Fitting a minibinder to a cyclic diguanosine monophosphate-binding protein

Let us begin with the surface the binder covers. Our target is a cyclic diguanosine monophosphate-binding protein from Pseudomonadota, and the site brings together its amino terminus, a nearby loop, and a strand that runs through a short loop into a helix. The binder is a helical miniprotein of 92 residues.

The target sequence is: MPTERRHFVRVAFDAPAFLATPSALIEVEVVDLSFKGALVRIASPSALRVGMHTQLSITLAVMEVGIIMTTEVAHIDGNQVGLLCRSIDLDSMTHLRRLIELQLNDPALLDREFKALVSV

The starting binder is: SRLIEELLAIGDYIIFFYDQGDFDEMPEEEQDLLEDVLDAFDEWEEDEGGKDPEAREKYIKAIKKFLKNEEMLEKFARLIDEDSLEEFMKIL

Folding the sequences together gives this model.
């Protein structure tokens, strides 16, 4: 059986990001992040619909790296929107893997480094 | 190293491919290719990312076979951007 441990891990991740839709670029807050997608918080999600194709862009300033996912809106619950990852580029996959591995191996260090990431 | 990081990323993409697809509905040849590369990745990764040359070579060979199959490459290409796919194909 393949090792899928990293792909079920979610990183708690209160950080600002952008969600690109066909008509607009929306500021969002990432609630959690995984290889399967993201949960985001959006002040006004009224332009979104389940099944809409979107792109999530997260800049991790302290690490000077980004994560870009092509996503699909899976569910909308008030201000929270679930996004399924449909594709991801190589650099983003590598950066996401490193975040997930840190959560698995040293979550206290991730909490310290994560607070530095979002304090920019 | 750069090679090890790329091999880890390819493995994560293949797990992602497995999670996205309907494995039980794939033709047996495609199931075998996917199982072979996932098994080889698991064996290679357990050796702390490639300290066993035999496990690494088995994994690289499985990746090459997976990505050279036209049906699997077509399905895999839907998950990744074009530039990143080109980087992976350089391993072949």

Every structure, and every effect of a mutation, is inferred from computer prediction rather than measured. Each step mutates the best design so far, which we call the template. Mutations are always in the binder.

We start with Asp12Gly, Tyr13His and Asp42Ser, and the variant is predicted to bind far less strongly than the template. On the binder's first helix, Asp12 forms salt bridges with target Arg6 and Arg97, while Tyr13 hydrogen-bonds to the target backbone from Ile88 to Leu90. Binder Asp42 only grazes the target. The variant has no reliable placement, and we cannot separate the three effects.

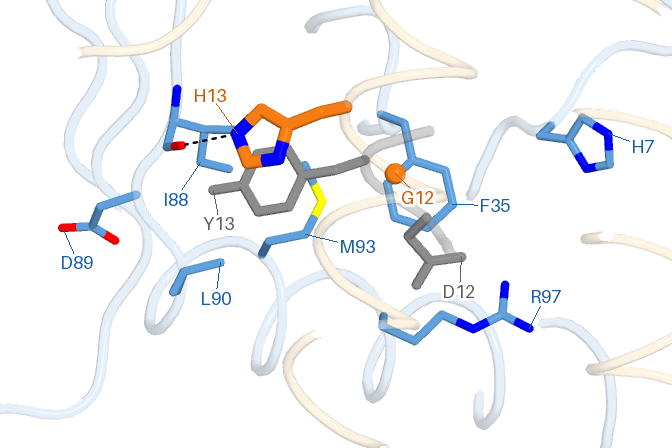
Tyr13His and Asp12Gly near target Ile88, Leu90 and Arg97, with old side chains in gray, new ones in orange and target residues in blue. In every panel, a dashed line is a polar contact in that particular model; the text goes by what most predictions agree on, which may be fewer bonds.

Next come Glu5Asp, Gln20Trp and Ser84Lys: probably much looser than the template. Binder Glu5 is peripheral, but Gln20 hydrogen-bonds to target Arg86 and the backbone of Cys85, and binder Ser84 rests against target Leu90. No convincing complex emerges. Tryptophan may be too bulky for that polar site, or lysine may suit the leucine poorly.

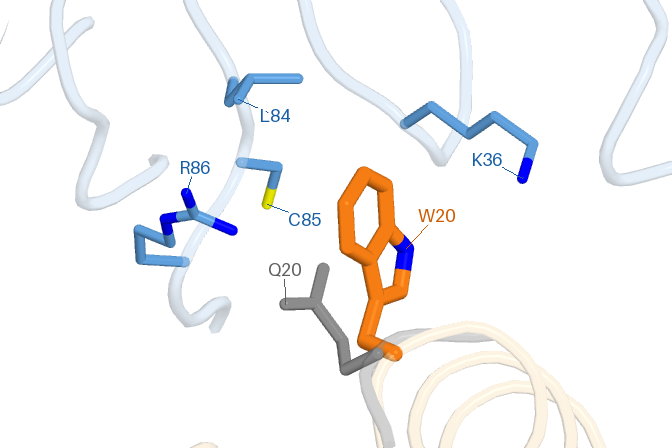
Gln20Trp, laid onto the template's pose, beside target Lys36, Cys85 and Arg86.

Compared with the template, the binder carrying Arg78Tyr, Leu79Met and Phe88Ser shows a large predicted loss of affinity. On its fourth helix, Arg78 skims the target strand and Leu79 makes a backbone-to-backbone hydrogen bond with target Ile88. Binder Phe88 covers target Leu90. The new pose is uncertain, but losing that hydrophobic cover is one plausible cause.

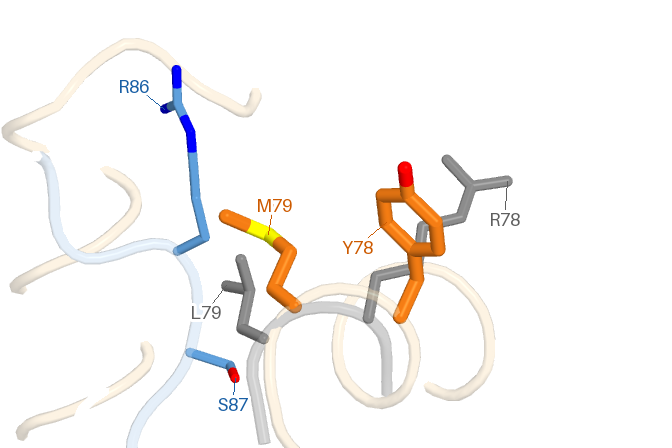
Leu79Met and Arg78Tyr, laid onto the template's pose, near target Arg86 and Ser87.

With Glu45Arg alone, binding is expected to decrease sharply. Glu45, on the binder's second helix, pairs with target Arg6 but also sits near the like charge of target Glu101. Reversing the charge leaves no dependable pose, perhaps because repulsion from the target's arginines outweighs any relief near its glutamate.

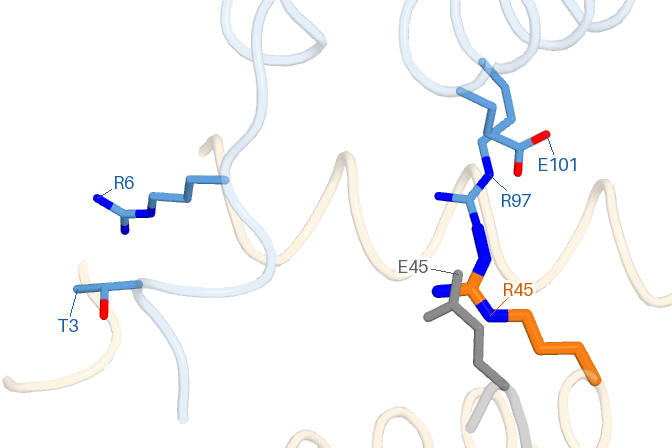
Glu45Arg with target Thr3, Arg6, Arg97 and Glu101.

Now we assess Phe16His, and this variant is modelled as binding much less strongly. Phe16, on the binder's first helix, lies against Cys85 and Arg86 of the target strand. With histidine the binder cannot be placed confidently, which suggests that a polar ring suits this patch poorly.

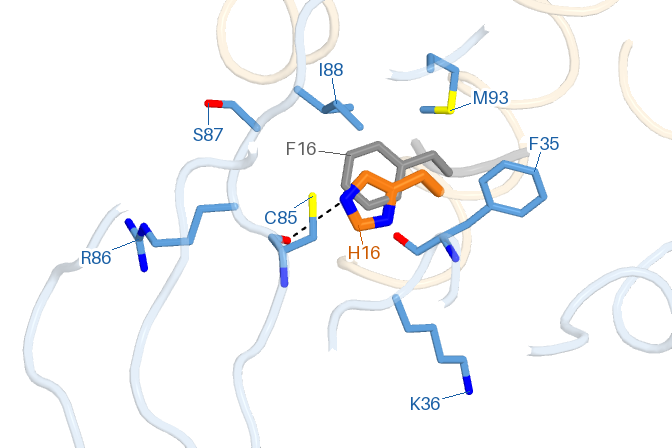
Phe16His among target Phe35, Cys85, Arg86 and Ile88.

Take Tyr13Leu by itself: probably looser than the template. Besides its hydrogen bonds to the target backbone, the tyrosine nestles against target Ile88, Leu90 and Met93. Leucine is hydrophobic but shorter, and has no hydroxyl, so it presumably cannot do both jobs. Its own contacts remain unresolved.

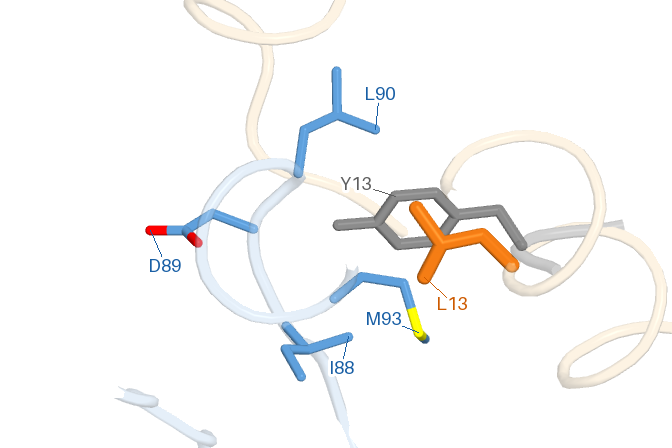
Tyr13Leu beside target Ile88, Asp89, Leu90 and Met93.

The binder carrying Phe16Leu and Glu45Asp shows a large computed gain in affinity over the template. Leu16 still touches target Cys85, and Asp45 keeps the salt bridge to target Arg6 while no longer approaching Glu101. Elsewhere, binder Gln20 gains a hydrogen bond to the backbone of target Arg86, and binder Asp81 trades its closeness to the negative target Asp89 for a hydrogen bond to the backbone of Leu90. The smaller side chains may let the binder seat better, though this step cannot divide the credit. Both mutations enter the template.

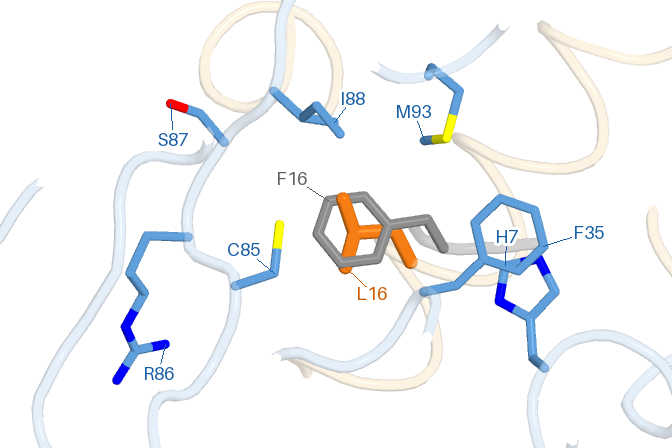
Phe16Leu among target Phe35, Cys85, Ile88 and Met93.

Once we introduce Phe23Ala, Ser84Ala and Phe88Leu, binding is expected to fall far below that of this new template. Binder position 23 has no steady contact before or after. Ala84 still meets target Leu90, but binder Leu88 hardly reaches it. Binder Leu16 leaves target Cys85, and the newly gained hydrogen bonds disappear, so thinner packing around target Leu90 may unsettle the wider interface.

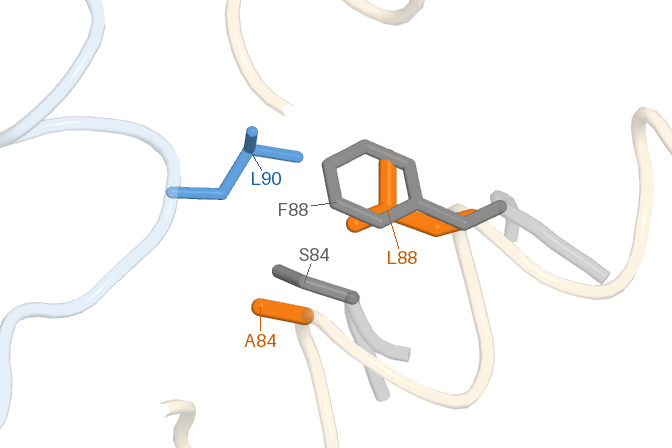
Ser84Ala and Phe88Leu around target Leu90.

For Leu8Phe with Asp45Ile, the prediction is weaker binding than the template's. Either side chain at binder position 8 leans on target Arg97. Isoleucine, however, gives up the salt bridge to target Arg6 and only brushes Arg5, and binder Asp12 and Ile15 lose touch with target His7. Either mutation could be responsible.

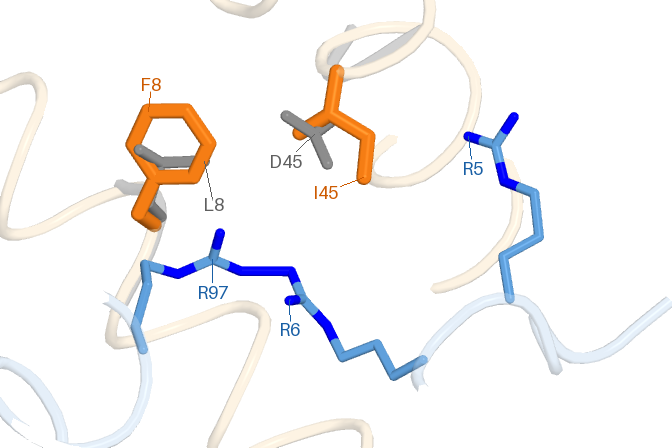
Asp45Ile and Leu8Phe with target Arg5, Arg6 and Arg97.

On to Asp42Leu: probably indistinguishable from the template. This second-helix position exchanges contact with target Pro2 for a glancing touch on Glu4. Binder Asp45 swaps its bridge to target Arg6 for a hydrogen bond to Thr3, and binder Leu8 leaves target Arg97. The changes seem to balance, and we keep the template.

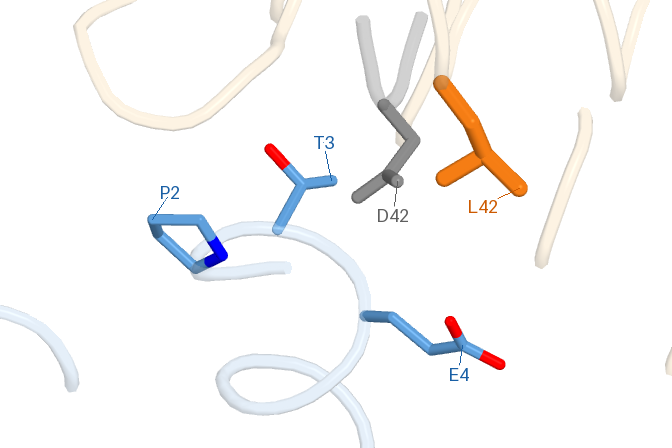
Asp42Leu beside target Pro2, Thr3 and Glu4.

Against the template, the combination of Leu8Ala, Phe41Ile and Phe88Tyr shows a large modelled loss of affinity. Binder Leu8 normally lies along target Arg97, binder Phe41 lightly meets target Arg6 and Arg97, and binder Phe88 covers target Leu90. The variant finds no clear pose. Smaller side chains might leave gaps, or the added hydroxyl might fit badly.

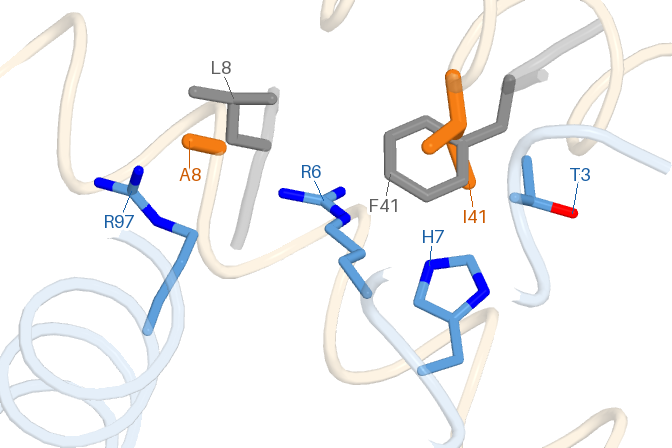
Leu8Ala and Phe41Ile near target Arg6, His7 and Arg97.

With Gln20Asn, binding is expected to increase. In the template, this glutamine hydrogen-bonds to the backbone of target Cys85 and Arg86. Asparagine keeps the Cys85 bond, and both hydrogen-bonds to Arg86 and rests against it, although binder Asp12 loses a bond to target His7. The same amide on a shorter arm apparently fits the strand better, and we carry it forward.

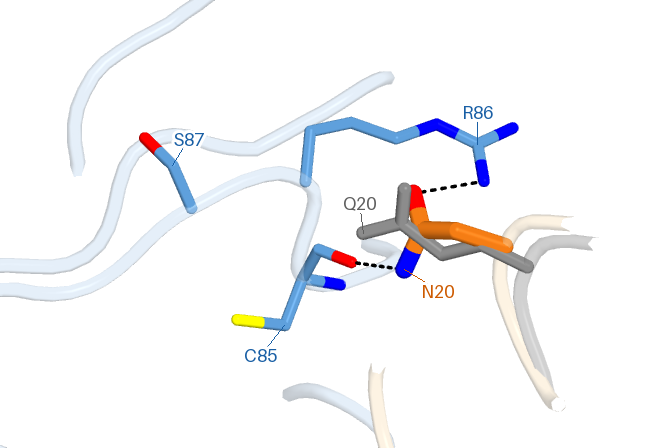
Gln20Asn against target Cys85, Arg86 and Ser87.

We next assess Glu5Asp, Tyr13Leu and Glu71Asp, a variant predicted to bind less strongly than the updated template. Neither glutamate has a steady target contact, and the new Asp5 merely grazes target Thr94. Leu13 retains only target Met93, losing the tyrosine's hold on the loop. Binder Glu6 and Ala9 pick up contacts with target Leu90, but these apparently do not compensate.

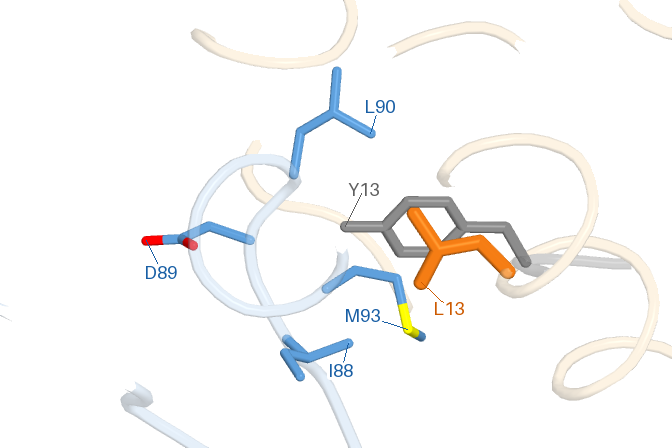
Tyr13Leu with target Ile88, Asp89, Leu90 and Met93.

Consider Leu38Glu: probably much looser than the template. Leu38, on the binder's second helix, sits against target Pro2, whereas glutamate makes no lasting contact. Farther away, binder Tyr13 stops packing against target Leu90, and binder Asp81 loses its hydrogen bond there. A nonpolar contact with the proline may help hold the whole binder in register.

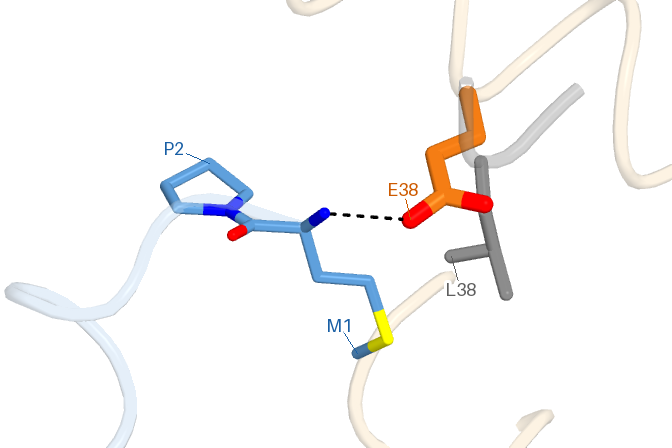
Leu38Glu beside target Met1 and Pro2.

Compared with the template, the binder carrying Tyr13Leu, Tyr18Phe and Leu33Ala shows a steep predicted loss of affinity. Again Leu13 keeps only target Met93. Binder position 18 loses a faint touch on target Met1, and binder Asn20 lets go of target Arg86. Binder position 33 has no steady target contact either way, though alanine there might weaken the fold.

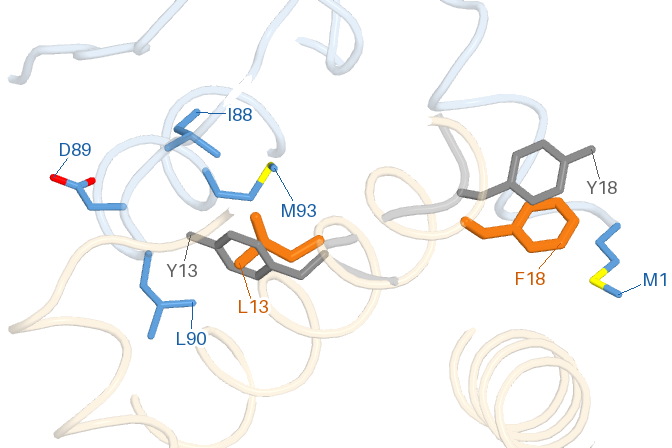
Tyr13Leu and Tyr18Phe with target Met1, Ile88, Leu90 and Met93.

Once we make Arg2Ile, Asp12Asn and Ile15Glu, binding is expected to increase. Binder position 2 stays out of the interface. Asn12 remains against target Phe35 and Met93, with a hydrogen bond to Arg97 replacing the salt bridge. Binder position 15 shifts from target Pro2 and His7 to Arg6. New salt bridges join binder Glu5, Asp19 and Asp42 to target Arg97, Arg6 and Arg5 respectively, while binder Asp45 loses its own. Broader charge pairing may explain the gain, and all three mutations join the template.

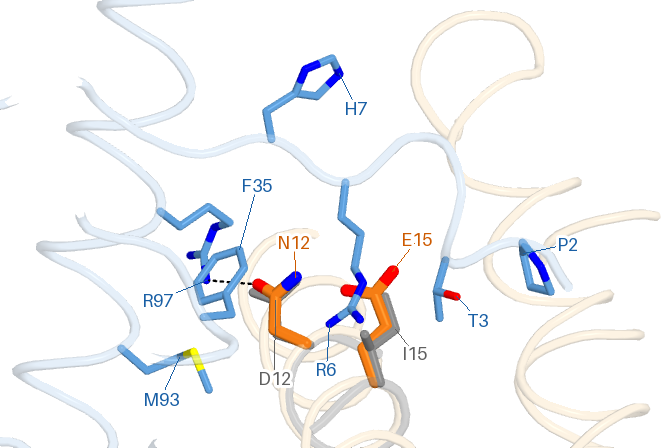
Asp12Asn and Ile15Glu among target Arg6, His7, Phe35, Met93 and Arg97.

Now we assess the reversion Leu16Phe, which is computed to bind far less strongly than the template. Leucine sits against target Cys85, and restoring the ring leaves no trustworthy pose. Although the starting binder accommodates phenylalanine, it appears too bulky for the present interface.

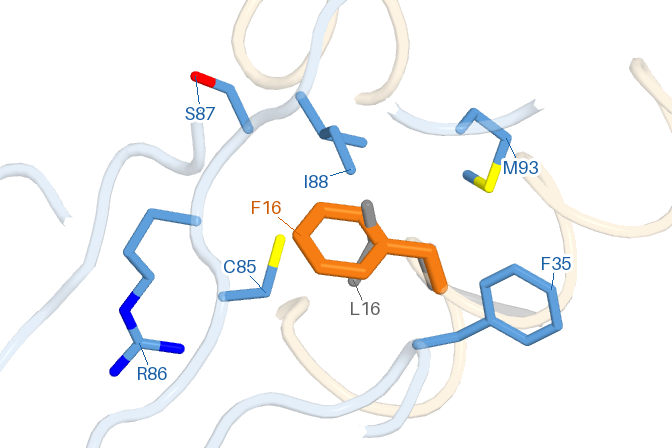
Leu16Phe, laid onto the template's pose, among target Phe35, Cys85 and Ile88.

Then Leu16Asn with Arg78Met: probably much looser than the template. Binder Arg78 only skims target Arg86 and Ser87, while binder Leu16 supplies nonpolar contact with target Cys85. Without a reliable pose we cannot assign the blame, but a penalty for polarity at position 16 would agree with the histidine result.

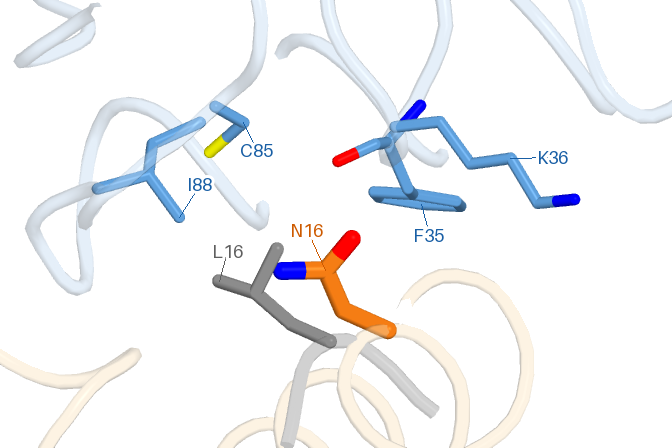
Leu16Asn near target Phe35, Lys36, Cys85 and Ile88.

The best design overall therefore carries Arg2Ile, Asp12Asn, Ile15Glu, Phe16Leu, Gln20Asn and Glu45Asp. Its interface is confidently modelled, and it is predicted to bind far more strongly than the starting binder.

Its sequence is: SILIEELLAIGNYIELFYDNGDFDEMPEEEQDLLEDVLDAFDEWDEDEGGKDPEAREKYIKAIKKFLKNEEMLEKFARLIDEDSLEEFMKIL

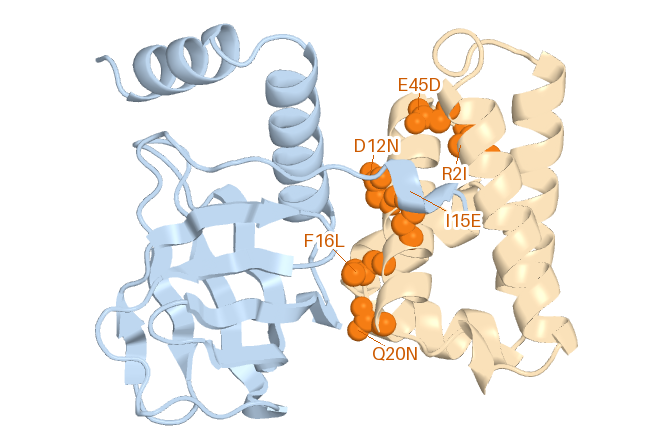
The whole final complex, with the target in pale blue, the binder in pale orange and side chains that differ from the start as orange spheres.

So what does this target want? The predictions favor an interface carried by the binder's first helix: tyrosine at 13 to pack against the target loop and bond to its backbone, a medium-sized nonpolar leucine at 16, and a short amide at 20 beside the strand. On the flanks they favor leucine at 38 against target Pro2 and, judging only from combined mutations, phenylalanine at 88 over target Leu90.

They also seem to favor acidic side chains facing the target's arginines, here at binder positions 5, 19 and 42, though individual salt bridges can be traded. The things to avoid, on these predictions, are leucine at 13, an aromatic or polar side chain at 16, a negative charge at 38 and a positive charge at 45.